Student: What are we starting with, and how does it sit?

Tutor: An 84-residue minibinder against a bacterial DNA-directed DNA polymerase, possibly just one domain of it. All structures and binding outcomes here are computed, not measured.

Student: So these are the two chains.

Target: MNTFVAIDVETTGLSPARGARVIEIAAVKMEQGQVIAEFCSLIQVGVPVSAATTGVHGITTAMLAGQPAPGEIWPQFIWFIEHHPIVAHNAPFDMRFVHSELQRLGLSMANPSHCTLRLGRRKYPRLPNHKLEYLAQHVLGKLPPEIQLHRALGDARLTAMVWEEMRRE

Starting binder: QKKEEEKLKLLKSFLRLLQKRAKKRGRDVDIDVENMDLEEVVKELVEAMELFAASSSDDPPDSGFYLRFKDPEKQFRAFVESVQ

Predicted complex (target, then binder):
């Protein structure tokens, strides 16, 4: 209840079943309304990033060169999240990708998950949309200026803040 | 016994990731991680994380692996002492 981990992923596509991979993972650990830890990395997956995909998140194939491999990152991610509940905006998407990457390595996780998109639609059904930026502006009043949107760490930070505020209501 | 060895292995892997990042940023890092015990690894991890925090407040994710704890020494000491 008091501690949770907000996550966000950037990927090479929309479906791990069709070969899409996680190329950036971020996790923000919140305790009693405060950020107590953060984890983030680009991941060298050996699959090129298309120009269309780069247009979404700004990550290019060249940016992945020299970055840690999945086997160097995912065991560390598992340690970082511990047993805490996971929070993501559109959690089925992020969790499907995370489970797929873990399965490739013979790893698994059983943490419960919550979805800010689902909760936002329930609490604020009359909003024009429930994209993270729009929901955050509604819930928080103003986006924090230091957050770089559309990258995993910035989006995970924003998700953590939105969840913390919505669950108090 | 096995759990302590697994903890050491995990912490060494974190340290190697942080060293890789330091080398990419131009720092001269020449530390033999393989033969460290738990106490040595924890000390090196805390120092490495404090150096990264001091060198930049806004490191972008595209600069590599990023890990921040509010209190790194407390975090790693608690892990070493845990029973899992």
């Amino acid at each position: 209840m008091n501690t949770f981990v907000a996550i966000d992923v950037e990927t090479t596509g929309l479906s791990p079943a069709r070969g899409a991979r996680v190329i950036e993972i971020a996790a923000v650990k919140m305790e009693q309304g405060q950020v107590i830890a953060e984890f983030c990395s680009l991941i060298q997956v050996g699959v090129p990033v298309s120009a269309a995909t780069t247009g979404v998140h700004g990550i290019t194939t060249a940016m992945l060169a020299g970055q840690p491999a999945p086997g160097e990152i995912w065991p560390q991610f598992i340690w970082f999240i511990e047993h805490h509940p996971i929070v993501a905006h559109n959690a089925p998407f992020d969790m499907r990708f995370v489970h797929s990457e873990l399965q490739r390595l013979g790893l698994s996780m059983a943490n419960p998950s919550h979805c800010t998109l689902r909760l936002g639609r329930r609490k604020y059904p009359r909003l024009p949309n429930h994209k993270l930026e729009y929901l955050a502006q509604h819930v928080l009043g103003k986006l924090p200026p230091e957050i770089q949107l559309h990258r995993a760490l910035g989006d995970a930070r924003l998700t953590a803040m939105v969840w913390e505020e919505m669950r108090r209501e | 016994q096995k759990k302590e060895e697994e903890k050491l292995k995990l912490l060494k892997s974190f340290l190697r990731l942080l060293q890789k990042r330091a080398k990419k940023r131009g720092r001269d890092v020449d530390i033999d991680v393989e033969n460290m015990d738990l106490e040595e690894v924890v000390k090196e991890l805390v120092e490495a994380m404090e150096l990264f925090a001091a060198s930049s407040s806004d490191d972008p994710p595209d600069s590599g692996f990023y890990l921040r704890f509010k209190d790194p020494e407390k975090q790693f000491r608690a892990f070493v002492e845990s029973v899992q």

Tutor: Yes. The binder's strand, Tyr66 to Phe69, runs alongside the target's strand at Glu38 and Cys40, joined by backbone hydrogen bonds. The binder's first and third helices meet a target helix bearing Gln76 and Trp79, and a binder loop reaches the target's Cys40 and Gln67. Each trial alters the template, meaning the leading design at that point, and is judged against it.

Student: The binder's Phe76 rests against the target's Trp79. Does F76Y damage binding?

Tutor: It does; predicted binding suffers. Tyr76 still meets Trp79, while the binder's Tyr66 loses its hydrogen bond to the target's Glu38. The added hydroxyl may be unwelcome, but the contacts give no clear cause.

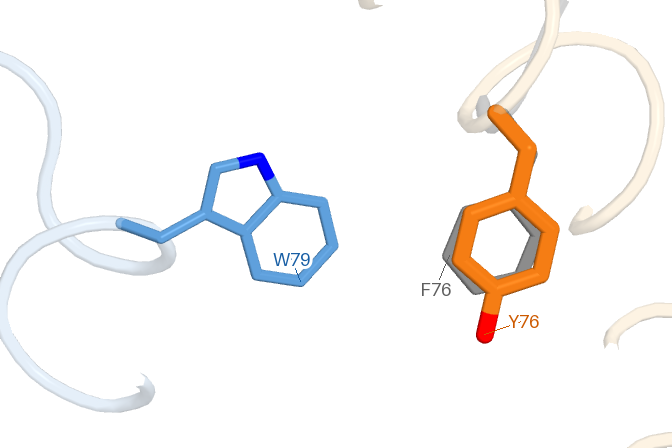
F76Y beside the target's Trp79, with the old side chain gray, the new one orange and target residues blue. Only one of the repeated predictions is pictured each time, with dashes for its possible hydrogen bonds; the text counts only contacts that most of the models share.

Student: The binder's Tyr66 bonds to the target's Glu38 and Cys40 and touches Leu153, while its Leu67 lies against the target's Phe39 and Phe80. If we make Y66M/L67N, do we lose affinity?

Tutor: Yes, predicted affinity falls sharply, and no reliable placement emerges. Polar asparagine probably suits those aromatic rings poorly, but either swap could be responsible.

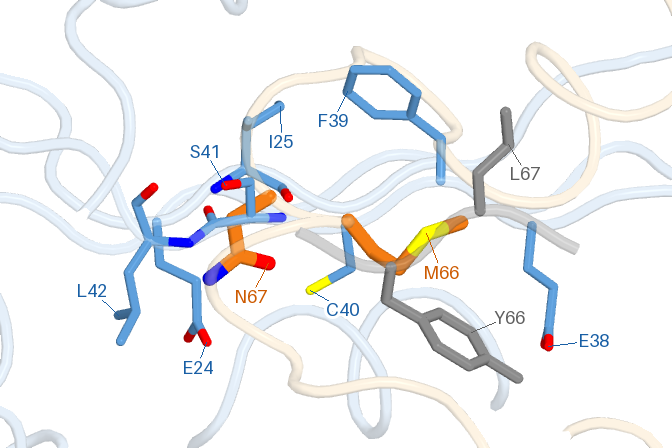
Y66M/L67N laid onto the earlier pose, near the target's Glu38, Phe39 and Cys40.

Student: The binder's Ser13 hydrogen-bonds to the target's Gln76, and its Pro72 has no consistent contact. True or false: S13V/P72F strengthens binding.

Tutor: False; predicted binding gets much weaker, and the docking is uncertain. Valine lacks serine's hydroxyl, and replacing proline could disturb the third helix. We can't separate the effects.

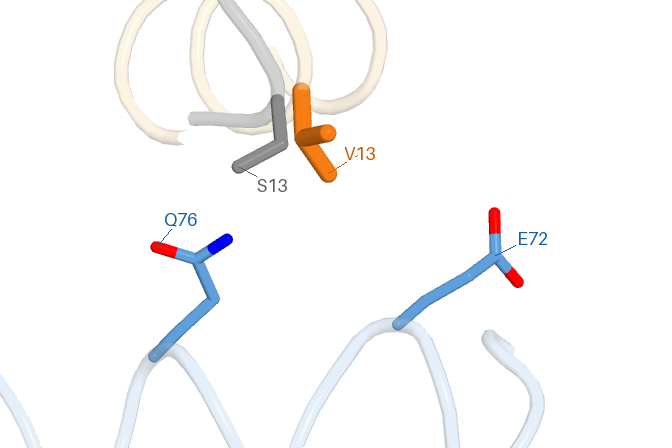
S13V laid onto the earlier pose, near the target's Glu72 and Gln76.

Student: Pro61, in the binder's loop, touches the target's Cys40. Is P61Y an improvement?

Tutor: Yes, a predicted improvement, and it becomes the template. Tyr61 reaches the target's Gln148, Arg151, Leu153 and Gly154, hydrogen-bonding with Arg151 and the backbone of Gly154. A long ring with a polar tip seems to engage a patch that proline missed.

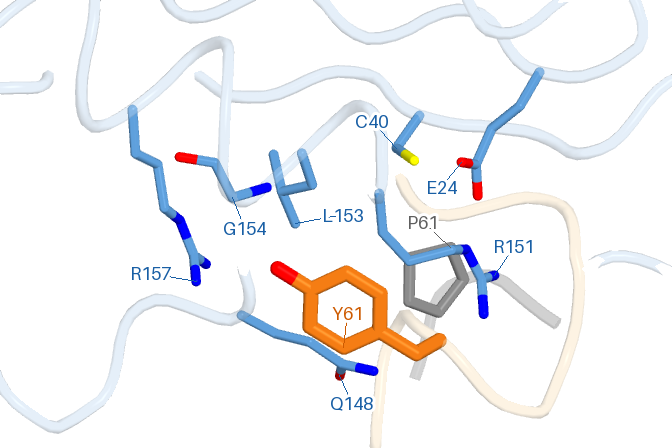
P61Y among the target's Cys40, Gln148, Arg151, Leu153 and Gly154.

Student: The binder's Gly64 skims the target around Cys40 and Gln67, and its Arg68 pairs with the target's Glu38 through backbone bonding and a salt bridge. Does G64P/R68K damage binding?

Tutor: It does; predicted binding suffers badly, with no dependable pose. Lysine keeps the charge, so I suspect rigid proline distorts the loop, though neither swap is tested alone.

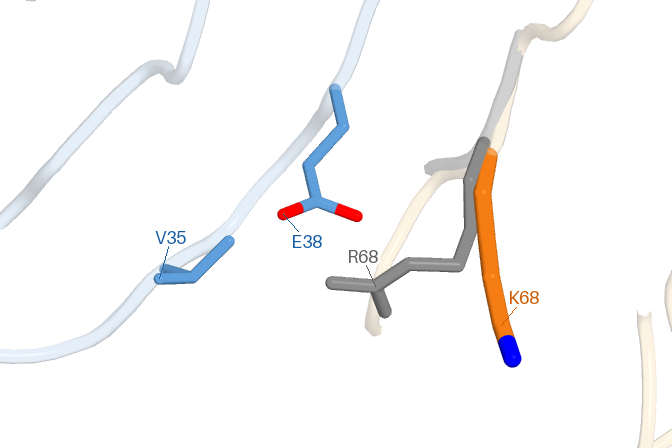
R68K near the target's Val35 and Glu38.

Student: The binder's Tyr61 sits against the target's Gln148, Arg151, Leu153 and Gly154. If we make Y61I, do we lose affinity?

Tutor: Yes, predicted affinity falls. Ile61 only brushes Arg151, and the hydrogen bonds at this position vanish. Hydrophobicity alone seems insufficient without tyrosine's reach or hydroxyl.

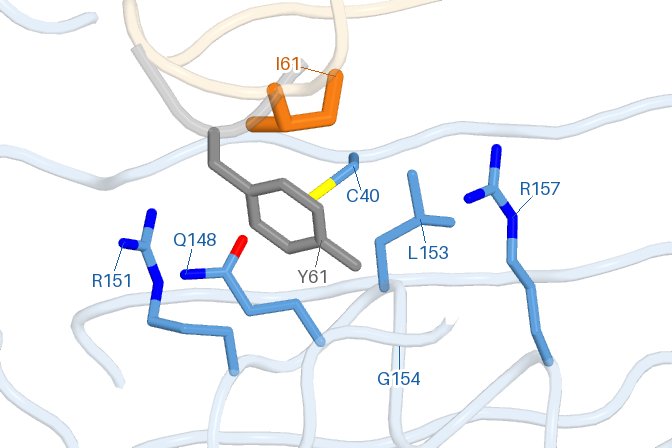
Y61I near the target's Arg151, Leu153 and Gly154.

Student: Phe14, on the binder's first helix, leans on the target's Gln76 and Trp79. True or false: F14Q strengthens binding.

Tutor: True, predicted binding improves greatly, and this is the new template. Gln14 keeps both contacts and adds a hydrogen bond to Gln76, while the binder's Leu67 now reaches Trp79. An amide probably suits this partly polar spot because it can both pack and bond.

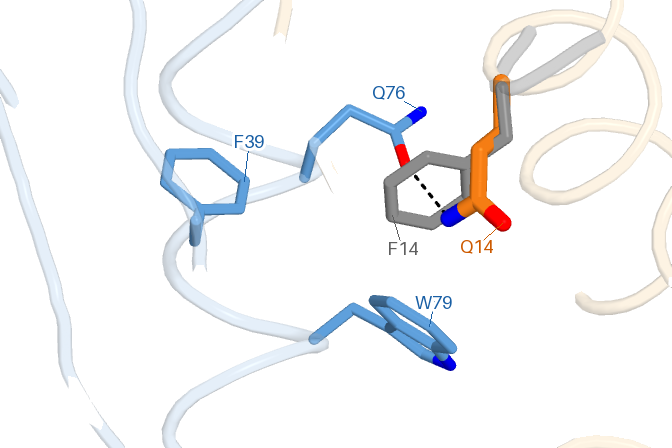
F14Q beside the target's Phe39, Gln76 and Trp79.

Student: The binder's Gly64 grazes the target near Cys40, and its Leu67 nestles against the target's Phe39, Trp79 and Phe80. Is G64A/L67M an improvement?

Tutor: No, a large predicted regression. The binder shifts position, and neither new residue holds a lasting contact. The loop may need glycine's flexibility, or the aromatic patch may need leucine's branched shape.

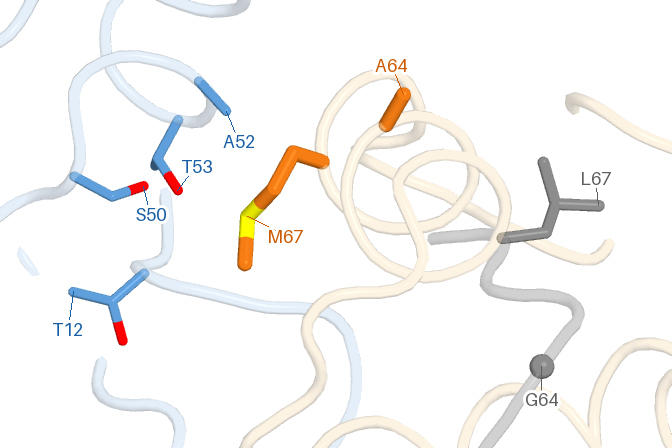
G64A/L67M with the old binder laid onto the new pose, near the target's Thr12, Ser50, Ala52 and Thr53.

Student: The binder's Phe79, on the third helix, touches the target's Trp79. Does F79K damage binding?

Tutor: It doesn't; predicted binding is stable, and the template stays. Lys79 still lies against Trp79, bonds to its backbone and forms a salt bridge with the target's Glu82. It also approaches the target's positive Lys29, so gains and costs may cancel.

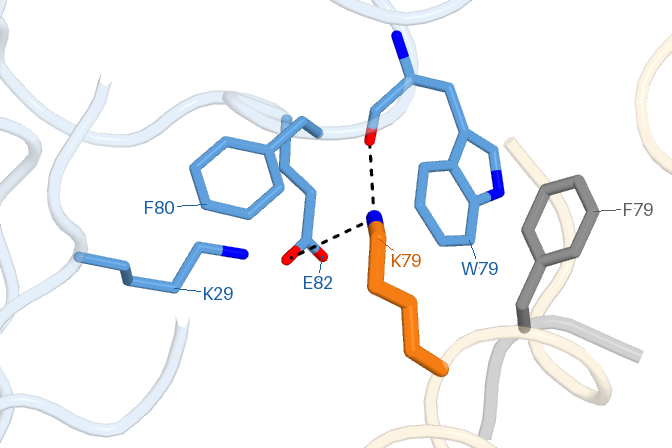
F79K among the target's Lys29, Trp79, Phe80 and Glu82.

Student: Phe69, on the binder's strand, contacts the target's Ala37, Trp79 and Phe80. If we make F69H, do we lose affinity?

Tutor: Yes, predicted affinity falls steeply, and the binder has no trustworthy placement. Histidine keeps a ring, but its polar nitrogens are likely a poor match for these greasy neighbors.

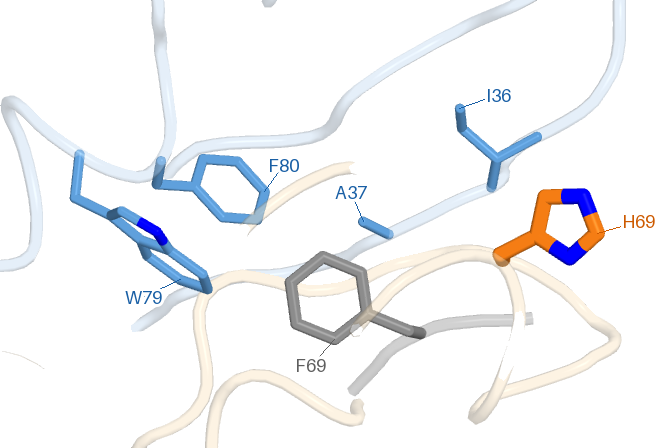
F69H laid onto the earlier pose, near the target's Ala37, Trp79 and Phe80.

Student: In this template, the binder's Arg68 holds the target's Glu38 backbone to backbone. True or false: R68Y strengthens binding.

Tutor: False; predicted binding gets weaker. Tyr68 keeps that bond and lies against the target's Ala37 and Glu38, but the binder's Leu67 and Phe69 lose the target's Trp79, even as the first helix gains contact with it. Perhaps the ring nudges the strand, or the positive charge near Glu38 is missed.

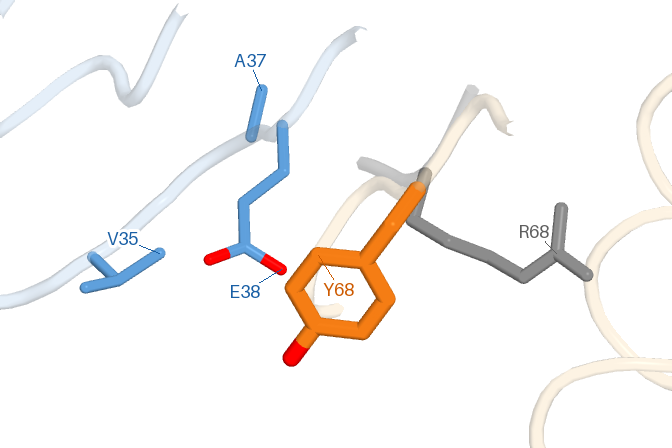
R68Y beside the target's Val35, Ala37 and Glu38.

Student: Val80, on the binder's third helix, makes no regular contact with the target. Is V80L an improvement?

Tutor: No; predicted binding is neither better nor worse. Leu80 also stays clear of the target, which probably explains the tolerance.

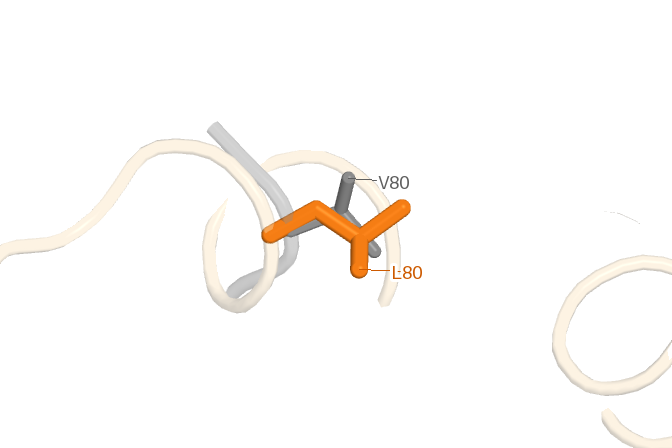
V80L, with no target residue close enough to be drawn.

Student: Back to the binder's Phe69, against the target's Ala37, Trp79 and Phe80. Does F69W damage binding?

Tutor: It doesn't; predicted binding is stable, so we keep phenylalanine. Trp69 retains those partners and reaches the target's Lys29, while the binder's Leu67 loses the target's Phe39. A larger, mostly nonpolar ring apparently fits without adding much.

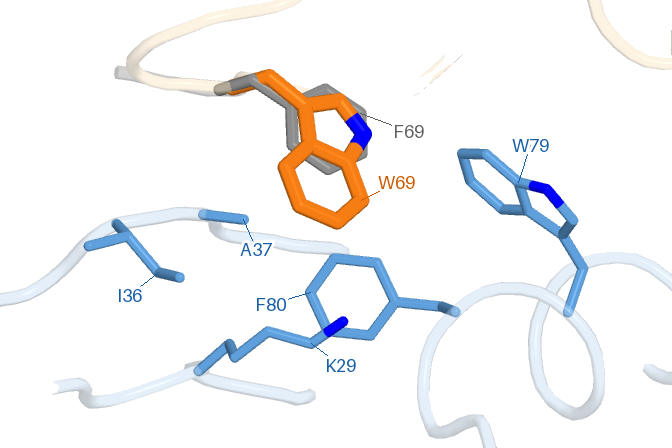
F69W among the target's Lys29, Ala37, Trp79 and Phe80.

Student: Lys24, on the binder's first helix, just grazes the target's Ala65, Gly66 and Gln67. If we make K24N, do we lose affinity?

Tutor: No, predicted affinity is kept, and the template is unchanged. The shorter Asn24 has no persistent contact, suggesting that this edge contributes little.

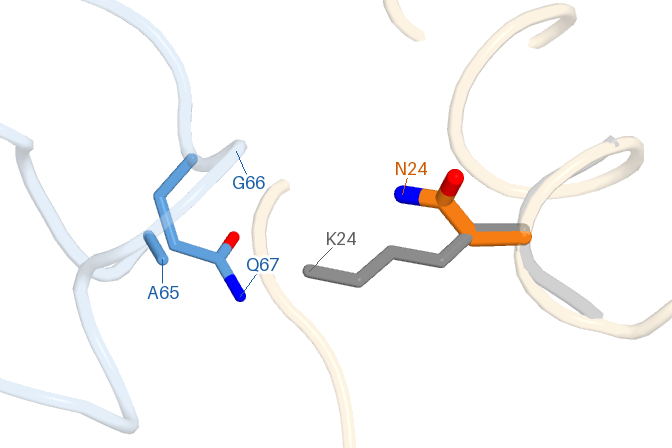
K24N near the target's Ala65, Gly66 and Gln67.

Student: The binder's Pro60 rests on the target's Leu153, and its Gln75 lightly touches the target's Trp79 and Glu82. True or false: P60Y/Q75E strengthens binding.

Tutor: False; predicted binding gets weaker. Tyr60 finds no stable partner, and Glu75 only skims the target's Ile36. Losing proline's fit could matter, as could placing a negative charge near Glu82.

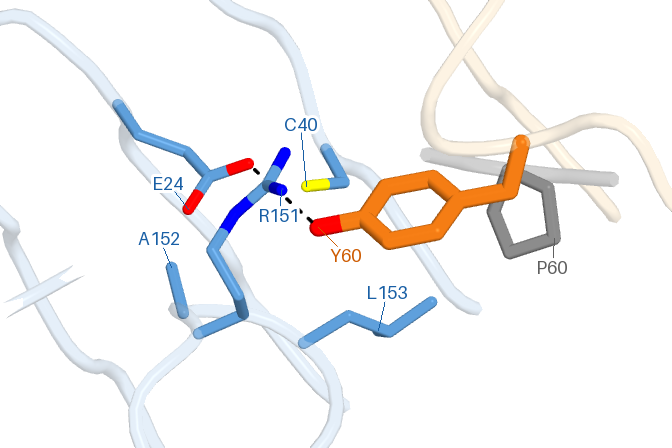
P60Y near the target's Arg151, Ala152 and Leu153.

Student: The binder's Gln14 bonds to the target's Gln76 and touches Trp79, while its Phe69 meets the target's Ala37, Trp79 and Phe80. Is Q14H/F69M an improvement?

Tutor: No, a large predicted regression. His14 still bonds to Gln76 and touches Trp79, but Met69 keeps only Trp79. Poorer packing at position 69 may contribute, though the contacts don't explain so large a drop, and histidine could share the blame.

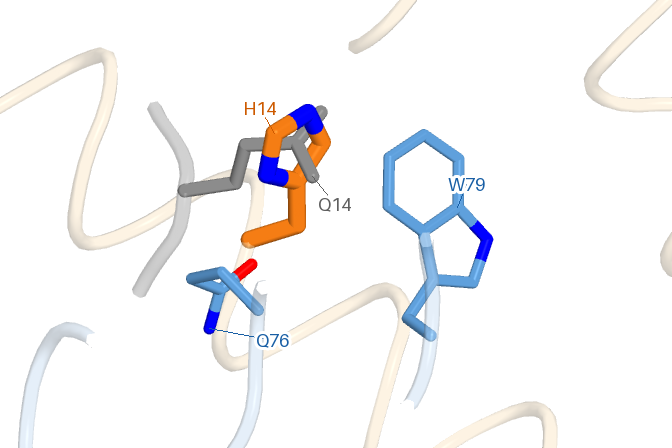
Q14H beside the target's Gln76 and Trp79.

Student: Leu11, on the binder's first helix, has no consistent contact, and its Phe69 again sits against the target's Ala37, Trp79 and Phe80. Does L11F/F69L damage binding?

Tutor: It doesn't; predicted binding improves, and both swaps join the template. Phe11 now lies against Trp79, Leu69 keeps only Ala37, and the binder's Gln75 bonds to the backbone of the target's Ile36. The new ring may make up for the one removed, but neither swap earns the credit alone.

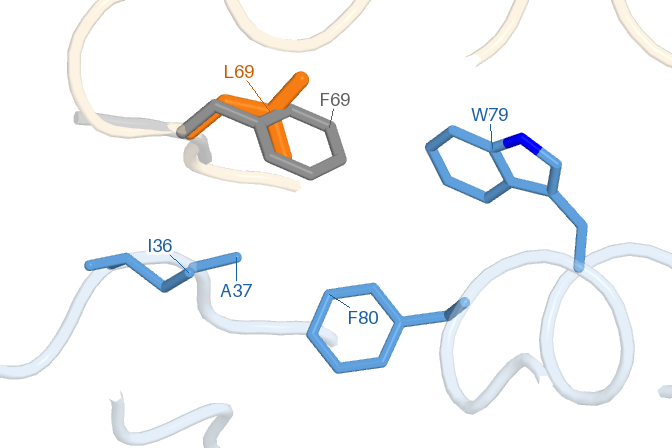
F69L among the target's Ile36, Ala37, Trp79 and Phe80.

Student: Which design comes out best overall?

Tutor: That one, carrying L11F/F14Q/P61Y/F69L. It is predicted to bind far better than the start, with a confidently modelled interface.

Final binder: QKKEEEKLKLFKSQLRLLQKRAKKRGRDVDIDVENMDLEEVVKELVEAMELFAASSSDDPYDSGFYLRLKDPEKQFRAFVESVQ

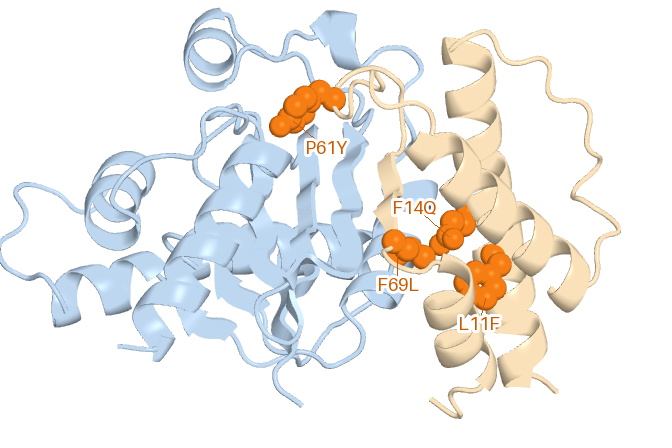
The final complex, with the target pale blue, the binder pale orange and the side chains that differ from the start as orange spheres.

Student: So what does this target want from a binder?

Tutor: The predictions favor a strand at binder positions 66 to 70, paired through its backbone with the target's Ile36, Glu38 and Cys40. They also favor nonpolar cover for the target's Trp79, supplied by the binder's Leu10, Phe11, Leu67, Phe76 and Phe79, although lysine is tolerated at 79. Polar groups help where they find partners: the binder's Gln14 with the target's Gln76, and its Tyr61 with the backbone of the target's Gly154. Binder position 69 takes phenylalanine or tryptophan, or leucine when Phe11 accompanies it. Binder positions 24 and 80 appear more forgiving.

Student: And what should I avoid?

Tutor: On the binder, the predictions disfavor histidine at 69, isoleucine at 61, and tyrosine at 68 or 76. Be cautious with Gly64 and Leu67 too: every trial that changes either fares far worse, though always with a second swap present.